The antibody Fv in this example covered a patch of strands and adjoining loops on a bacterial DUF2283 domain-containing protein, a surface mixing aromatic, aliphatic and proline side chains with polar and charged ones. Every structure and outcome here was computed, and none was checked by experiment.

Target sequence: MYPENSKTNVVINYDKKNDILYVSFGPPRPSYSVAEIDDVFIMKDIVTQEYSGLKILDFLERLNDGSLRDLNLPFCFDFEELEREFKRNCNCNSNN

Starting design: VH: QVQLVQSGAEVKKPGASVKVSCKASGYTITDYLLSWVRQAPGQGLEWMGVIINPDNTLYAQKLQGRVTMTTDTSTSTAYMELRSLRSDDTAVYYCARLTYKGLDVWGQGTTVTVSS VL: DIQMTQSPSSLSASVGDRVTITCRASEDVFEWLSWYQQKPGKAPKLLIYAADDLETGVPSRFSGSGSGTDFTLTISSLQPEDFATYYCQQWNNLTTFGQGTKLEIK

Here is the predicted structure of the unmutated complex.
Amino acid sequence: MYPENSKTNVVINYDKKNDILYVSFGPPRPSYSVAEIDDVFIMKDIVTQEYSGLKILDFLERLNDGSLRDLNLPFCFDFEELEREFKRNCNCNSNN
Amino acid sequence: QVQLVQSGAEVKKPGASVKVSCKASGYTITDYLLSWVRQAPGQGLEWMGVIINPDNTLYAQKLQGRVTMTTDTSTSTAYMELRSLRSDDTAVYYCARLTYKGLDVWGQGTTVTVSS
Amino acid sequence: DIQMTQSPSSLSASVGDRVTITCRASEDVFEWLSWYQQKPGKAPKLLIYAADDLETGVPSRFSGSGSGTDFTLTISSLQPEDFATYYCQQWNNLTTFGQGTKLEIK
Repeated sequence: MYPENSKTNVVINYDKKNDILYVSFGPPRPSYSVAEIDDVFIMKDIVTQEYSGLKILDFLERLNDGSLRDLNLPFCFDFEELEREFKRNCNCNSNN
Repeated sequence: QVQLVQSGAEVKKPGASVKVSCKASGYTITDYLLSWVRQAPGQGLEWMGVIINPDNTLYAQKLQGRVTMTTDTSTSTAYMELRSLRSDDTAVYYCARLTYKGLDVWGQGTTVTVSS
Repeated sequence: DIQMTQSPSSLSASVGDRVTITCRASEDVFEWLSWYQQKPGKAPKLLIYAADDLETGVPSRFSGSGSGTDFTLTISSLQPEDFATYYCQQWNNLTTFGQGTKLEIK
């Protein structure tokens, strides 16, 4: 189940060196990978066993070819919103 | 007072098995996860695994197939069994409670010596 | 697997010195890094969690800092009881320990 309440906070962190996007459902939490779908790792909180986020390899490549939107996750996730948020933050965060 | 108390030292021959116990007191053992860590003489800490629930146990890849971790809730005791022992399994074995802080409470350690 | 590399592997210092130990992760571990102290013959003891939060009972001369891939443990004024081996541990993808840093009296 995607962690849902009336306001779901998704936190993104981009590792530019490795081209990995980390998507956290709420604050980042101690985690492990329970599944991999096309180089997207589905993460769970090791303590609570709730889904904690996604680890997306080769993120810029996947952003450019649109392949993230076709993933069959075990929960609902708005990749279109994720991509919009990244592009907005990428223009700002590239100067940091 | 939260405590983890482990079973005593063991001396084993290569090819044998060892089962180390870890008794929890001062908290309900099923409220937190329990992990196992070992340390060979003069070496660093090596994570061995954790039991999430009876159907989901995470073991270090190096030990996969040789280790079994279980919990007996009626006695508040966790167990780690390591099979097909080799001389490089000689180490101090620790149980430790897993929380968001990491391993916040540790057992006193159990020395396992594997020698012919 | 996320590799954790500590520097230095060992160091000698005097009582009263400021000591700094570093830990580097092979990929982003955010703030999910713990520091442990281990004295000979004893189990490790949690010092710092979430990179910079002191565990209950840990003296204020210990501090942690960093996020992402680079982390630092600092002892501001070394005491005799601080001579020990220190380990970092990440919790962002399962867990891995650093190889340890042995702090010895000079």

Numbering runs sequentially along each chain. Binder residues carry the prefix VH or VL, and unprefixed residues belong to the target.

The first step was VH V50I, in CDR-H2, where the valine had no consistent contact with the target. The variant was predicted to bind less tightly than the starting design. It could not be placed reliably, so contacts offered no explanation, though the extra carbon may have crowded the antibody's own packing.

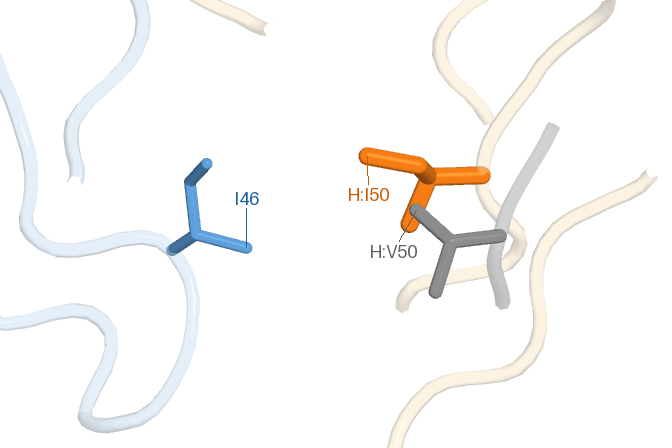
VH V50I near target I46, with the old side chain in gray, the new one in orange and target residues in blue. The close-ups each come from a single predicted structure, whose polar contacts are dashed; the text counts only contacts that most of the models share.

VH Y100N replaced a CDR-H3 tyrosine that lay against P30 and D45 and hydrogen-bonded to D45. In the prediction, this variant behaved as a weaker binder. Its pose was uncertain, but asparagine plausibly lacked both the reach and the flat surface to serve those two residues together.

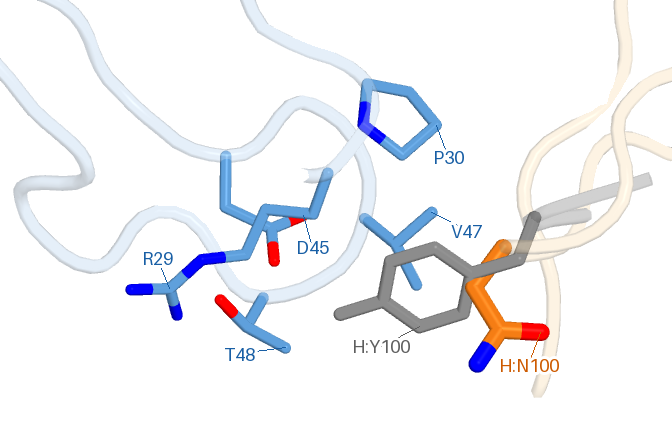
VH Y100N with target P30, D45 and V47.

Next came VL W32E, at a CDR-L1 tryptophan covering the loop of P28, R29 and P30. Benchmarked against the starting design, it ranked lower for predicted binding. No dependable pose emerged. Although an arginine was nearby, a carboxylate was probably a poor cover for two nonpolar proline rings.

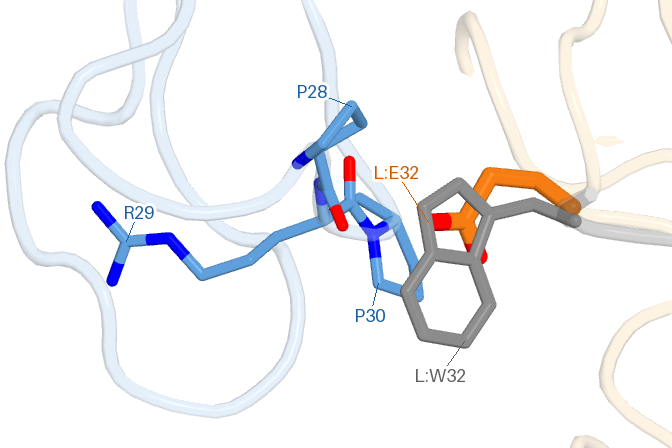
VL W32E with target P28, R29 and P30.

VL N92F changed a CDR-L3 asparagine that only grazed Y22, S31 and M43. Taken on its own, it appeared to favor predicted binding by a large margin, and it was carried forward. The phenylalanine lay against P28 and R29, and its backbone hydrogen-bonded to that of S31, while VL W91 lost its equivalent bond. Across the interface, VH I52 gained Y32 and I46, and VH L98 lost I46. The ring probably filled underused space and helped reseat the whole Fv.

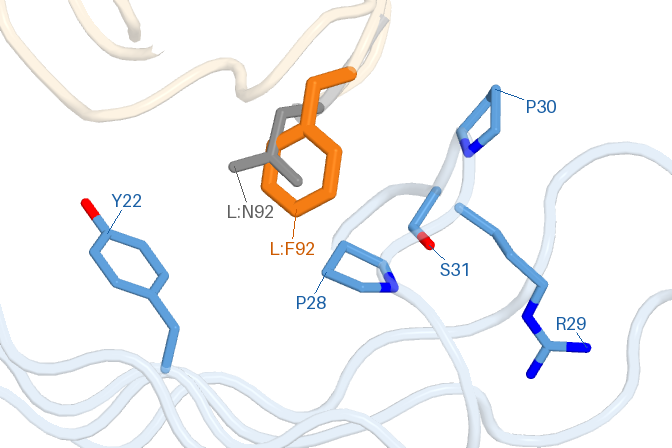
VL N92F with target Y22, P28, R29 and S31.

VL F92Y then added a hydroxyl to that ring beside P28 and R29. The variant was expected to bind about as well as the best design so far, which kept its phenylalanine. Tyrosine preserved the backbone bond to S31 but leaned on Y22 instead, suggesting that an aromatic ring had more than one useful resting place here.

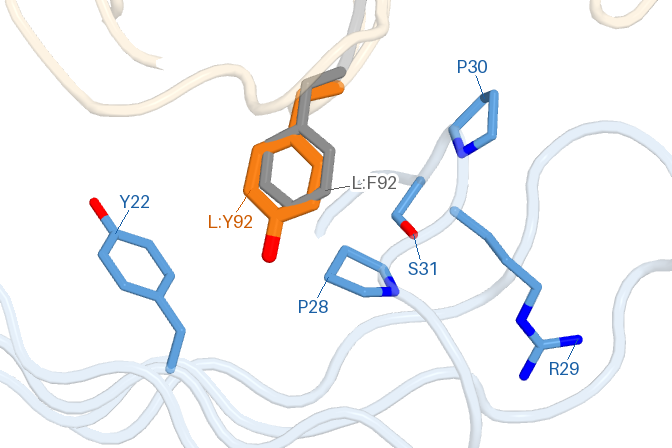
VL F92Y with target Y22, P28, R29 and S31.

The next step combined VH I52H, VH L58I and VL F30L. VH I52 had touched Y32, I46 and Q49; VH L58 had touched Y32; and VL F30 had touched N13 and P28. The variant behaved as a severely compromised binder in the model and had no reliable pose. Reshaping nonpolar contacts on both chains may have been too disruptive, but no single change could be blamed.

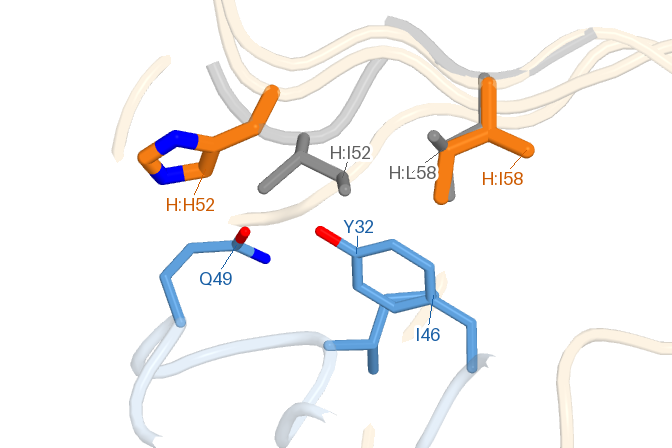
VH I52H and VH L58I with target Y32, I46 and Q49.

VL W91M replaced a CDR-L3 tryptophan resting on P30. Compared with the best design so far, it ranked higher for predicted binding and was kept. Methionine only brushed P30, S31 and I46, but VH Y100 gained packing against D45 and I46, and VL N93 against M43, while VH I52 lost I46. A slimmer, flexible side chain may have let its neighbors settle closer.

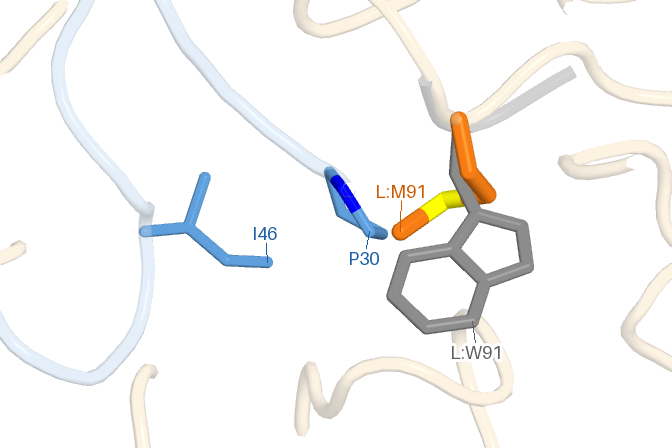
VL W91M with target P30 and I46.

VH I52V, VH Y100H and VL W32Y were tried together. VH I52 had contacted Y32 and Q49. VH Y100 had spanned P30, D45, I46 and V47, and VL W32 had covered P28 through P30, hydrogen-bonding to the P28 backbone. As a set, they appeared to disfavor predicted binding strongly. The valine lost Y32, the histidine kept the D45 hydrogen bond but packed only against P30 and V47, and the tyrosine retained the tryptophan's contacts. Three smaller side chains probably left the interface underfilled.

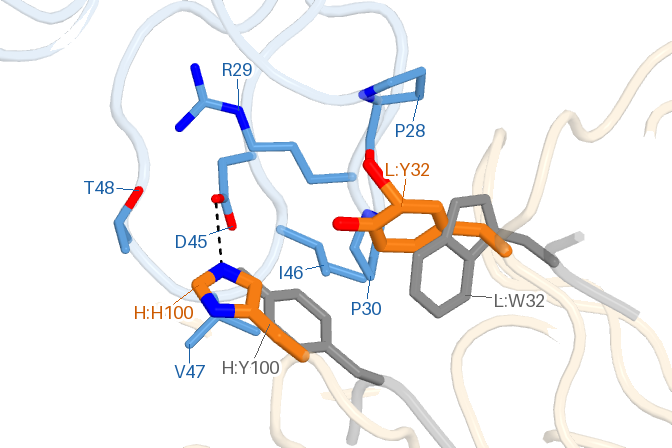
VH Y100H and VL W32Y with target P28, R29, P30, D45, I46 and V47.

VH I52P altered just the isoleucine touching Y32 and Q49. This variant was expected to bind less tightly than the best design so far. Proline made no lasting target contact, and although VH L33 picked up Y32, that apparently did not compensate. Proline may also have distorted CDR-H2.

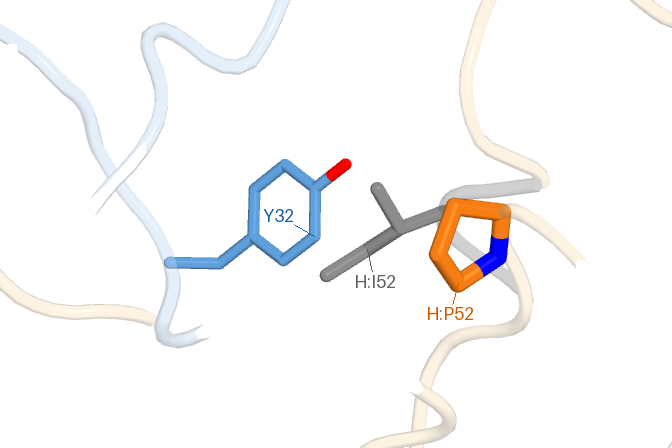
VH I52P with target Y32.

Another step joined VH L33E, VH L58V and VH Y100F. The leucines had touched I46 and Y32 respectively, and the tyrosine had covered its patch around D45. The modelled variant behaved as a poorer binder. Glutamate still met I46 and valine still met Y32, but phenylalanine lost the D45 hydrogen bond and only skimmed P30 and V47. Both the missing hydroxyl and a charge beside I46 were plausible costs.

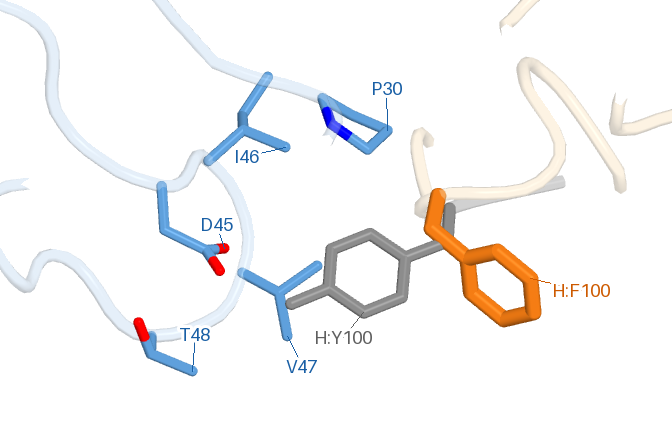
VH Y100F with target P30, D45, I46 and V47.

VL N93P changed a CDR-L3 asparagine lying against M43. Set beside the best design so far, it ranked about equally for predicted binding and was not adopted. Proline kept the M43 contact, and the backbone bond to S31 shifted from VL F92 to VL M91. Gains and losses elsewhere seemed to cancel.

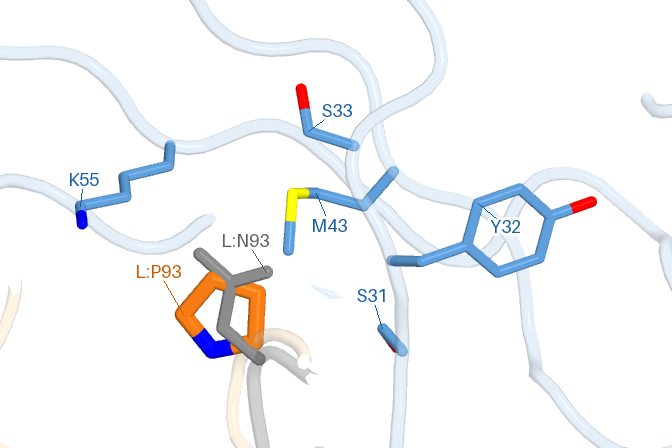
VL N93P with target S31, S33 and M43.

VL W32Y was then tested alone, replacing the tryptophan over P28, R29 and P30. By itself, it appeared to disfavor predicted binding. Tyrosine kept all three contacts and the hydrogen bond to the P28 backbone, so its own contacts did not explain the drop. VL F92 lost P28, hinting at an indirect effect.

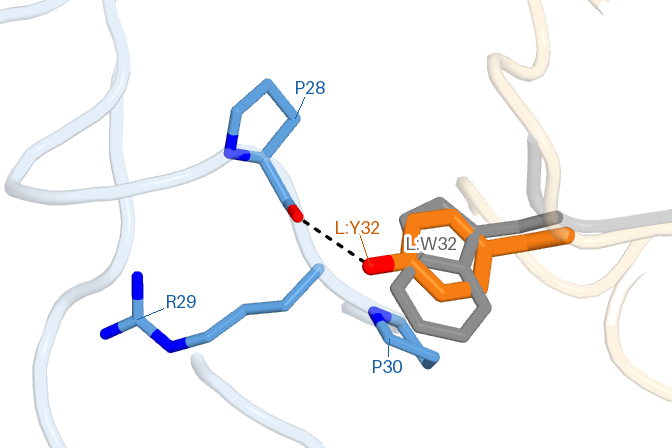
VL W32Y with target P28, R29 and P30.

VH N56L, VL D28E and VL W32V came as a group. VH N56 had hydrogen-bonded to Y32, VL D28 had lightly touched D15 and Y22, and VL W32 had covered the proline-rich loop. The variant was predicted to bind more tightly than the best design so far, and all three changes were carried forward. Leucine made only glancing contact with Y32 and Q49. The longer glutamate reached N13 with a hydrogen bond and packed against N13 and Y22, while valine still covered P28 through P30. VL F30 gained V11 and I12, though VL F92 lost P28 and its S31 bond. CDR-L1 may have fitted the strands better, but the credit could not be divided.

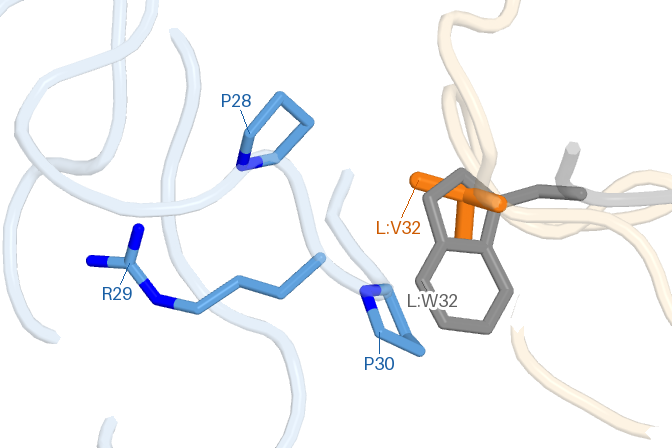
VL W32V with target P28, R29 and P30.

VL V32D, VL F92S and VL L94V followed. VL V32 had covered P28 through P30, VL F92 now only brushed its surroundings, and VL L94 had touched Y32 and made a backbone hydrogen bond to S31. The prediction was for a much weaker binder, with no trustworthy pose. An acid facing the prolines, the loss of the ring and a shorter side chain at Y32 could each have contributed.

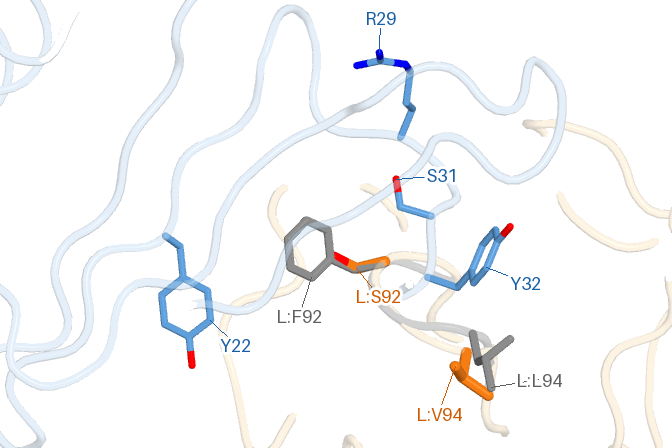
VL F92S and VL L94V with target Y22, R29, S31 and Y32.

VL N93D altered an asparagine that by now both touched M43 and hydrogen-bonded to the S33 backbone. Against the best design so far, it ranked about level for predicted binding, and asparagine stayed. Aspartate kept those contacts and added another hydrogen bond to S33 and a salt bridge with K55. The cost of stripping water from a charge may have offset these gains.

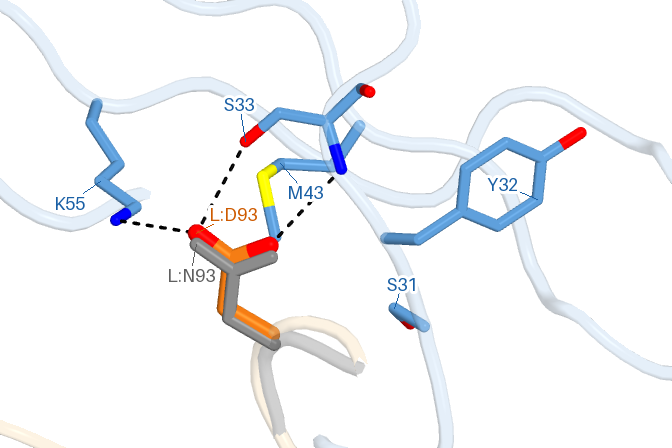
VL N93D with target S33, M43 and K55.

VL E31W replaced a CDR-L1 glutamate at the fringe of P28. On its own, it appeared neutral for predicted binding and was not kept. Tryptophan did settle against P28, but this contact was probably too peripheral to matter.

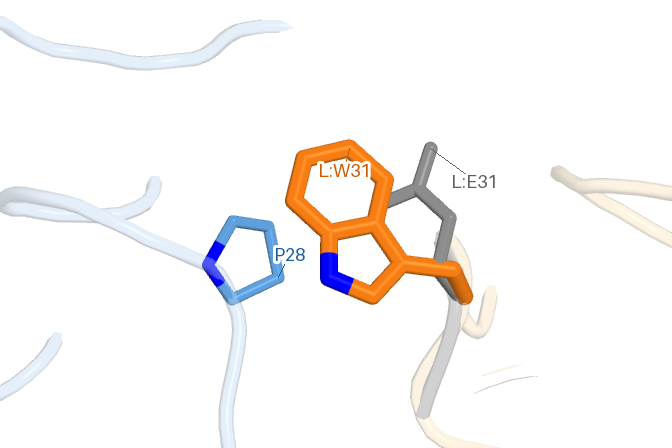
VL E31W with target P28.

The best design overall carried VH N56L with VL D28E, W32V, W91M and N92F. Its interface was modelled confidently, and it was predicted to bind far better than the start.

Final design: VH: QVQLVQSGAEVKKPGASVKVSCKASGYTITDYLLSWVRQAPGQGLEWMGVIINPDLTLYAQKLQGRVTMTTDTSTSTAYMELRSLRSDDTAVYYCARLTYKGLDVWGQGTTVTVSS VL: DIQMTQSPSSLSASVGDRVTITCRASEEVFEVLSWYQQKPGKAPKLLIYAADDLETGVPSRFSGSGSGTDFTLTISSLQPEDFATYYCQQMFNLTTFGQGTKLEIK

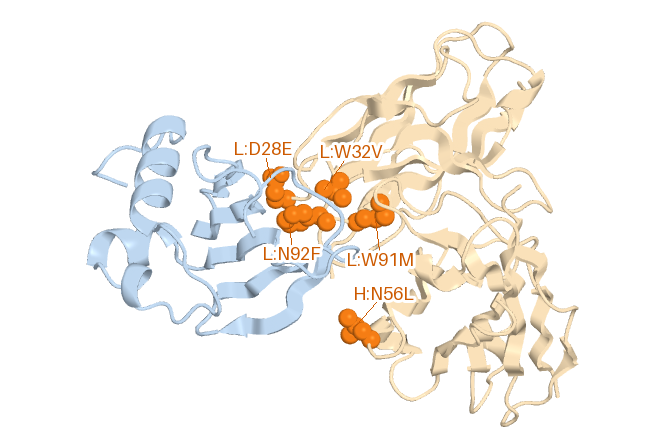
The final complex, with the target in pale blue, the binder in pale orange and side chains differing from the start as orange spheres.

For this target, the predictions favored nonpolar cover over the P28 to P30 loop, anchored by polar contacts on either side. Tyrosine at VH 100 spanned that loop and V47 while hydrogen-bonding to D45. VL 92 suited an aromatic ring, VL 91 did better with methionine than tryptophan, and VL 32 accepted tryptophan or, alongside other changes, valine. Aliphatic side chains at VH 33, 52 and 58 and VL 94 covered Y32, I46, V47 and Q49, and the CDR-L3 backbone paired with S31. On the strands, VL F30 lay across V11 through N13 and Y22, with glutamates at VL 27 and 28 reaching K55, Y22 and N13.

The predictions argued against acids or tyrosine at VL 32, smaller residues at VH 100, proline at VH 52 and isoleucine at VH 50. Added contacts at VL 31 and VL 93 brought no clear predicted gain.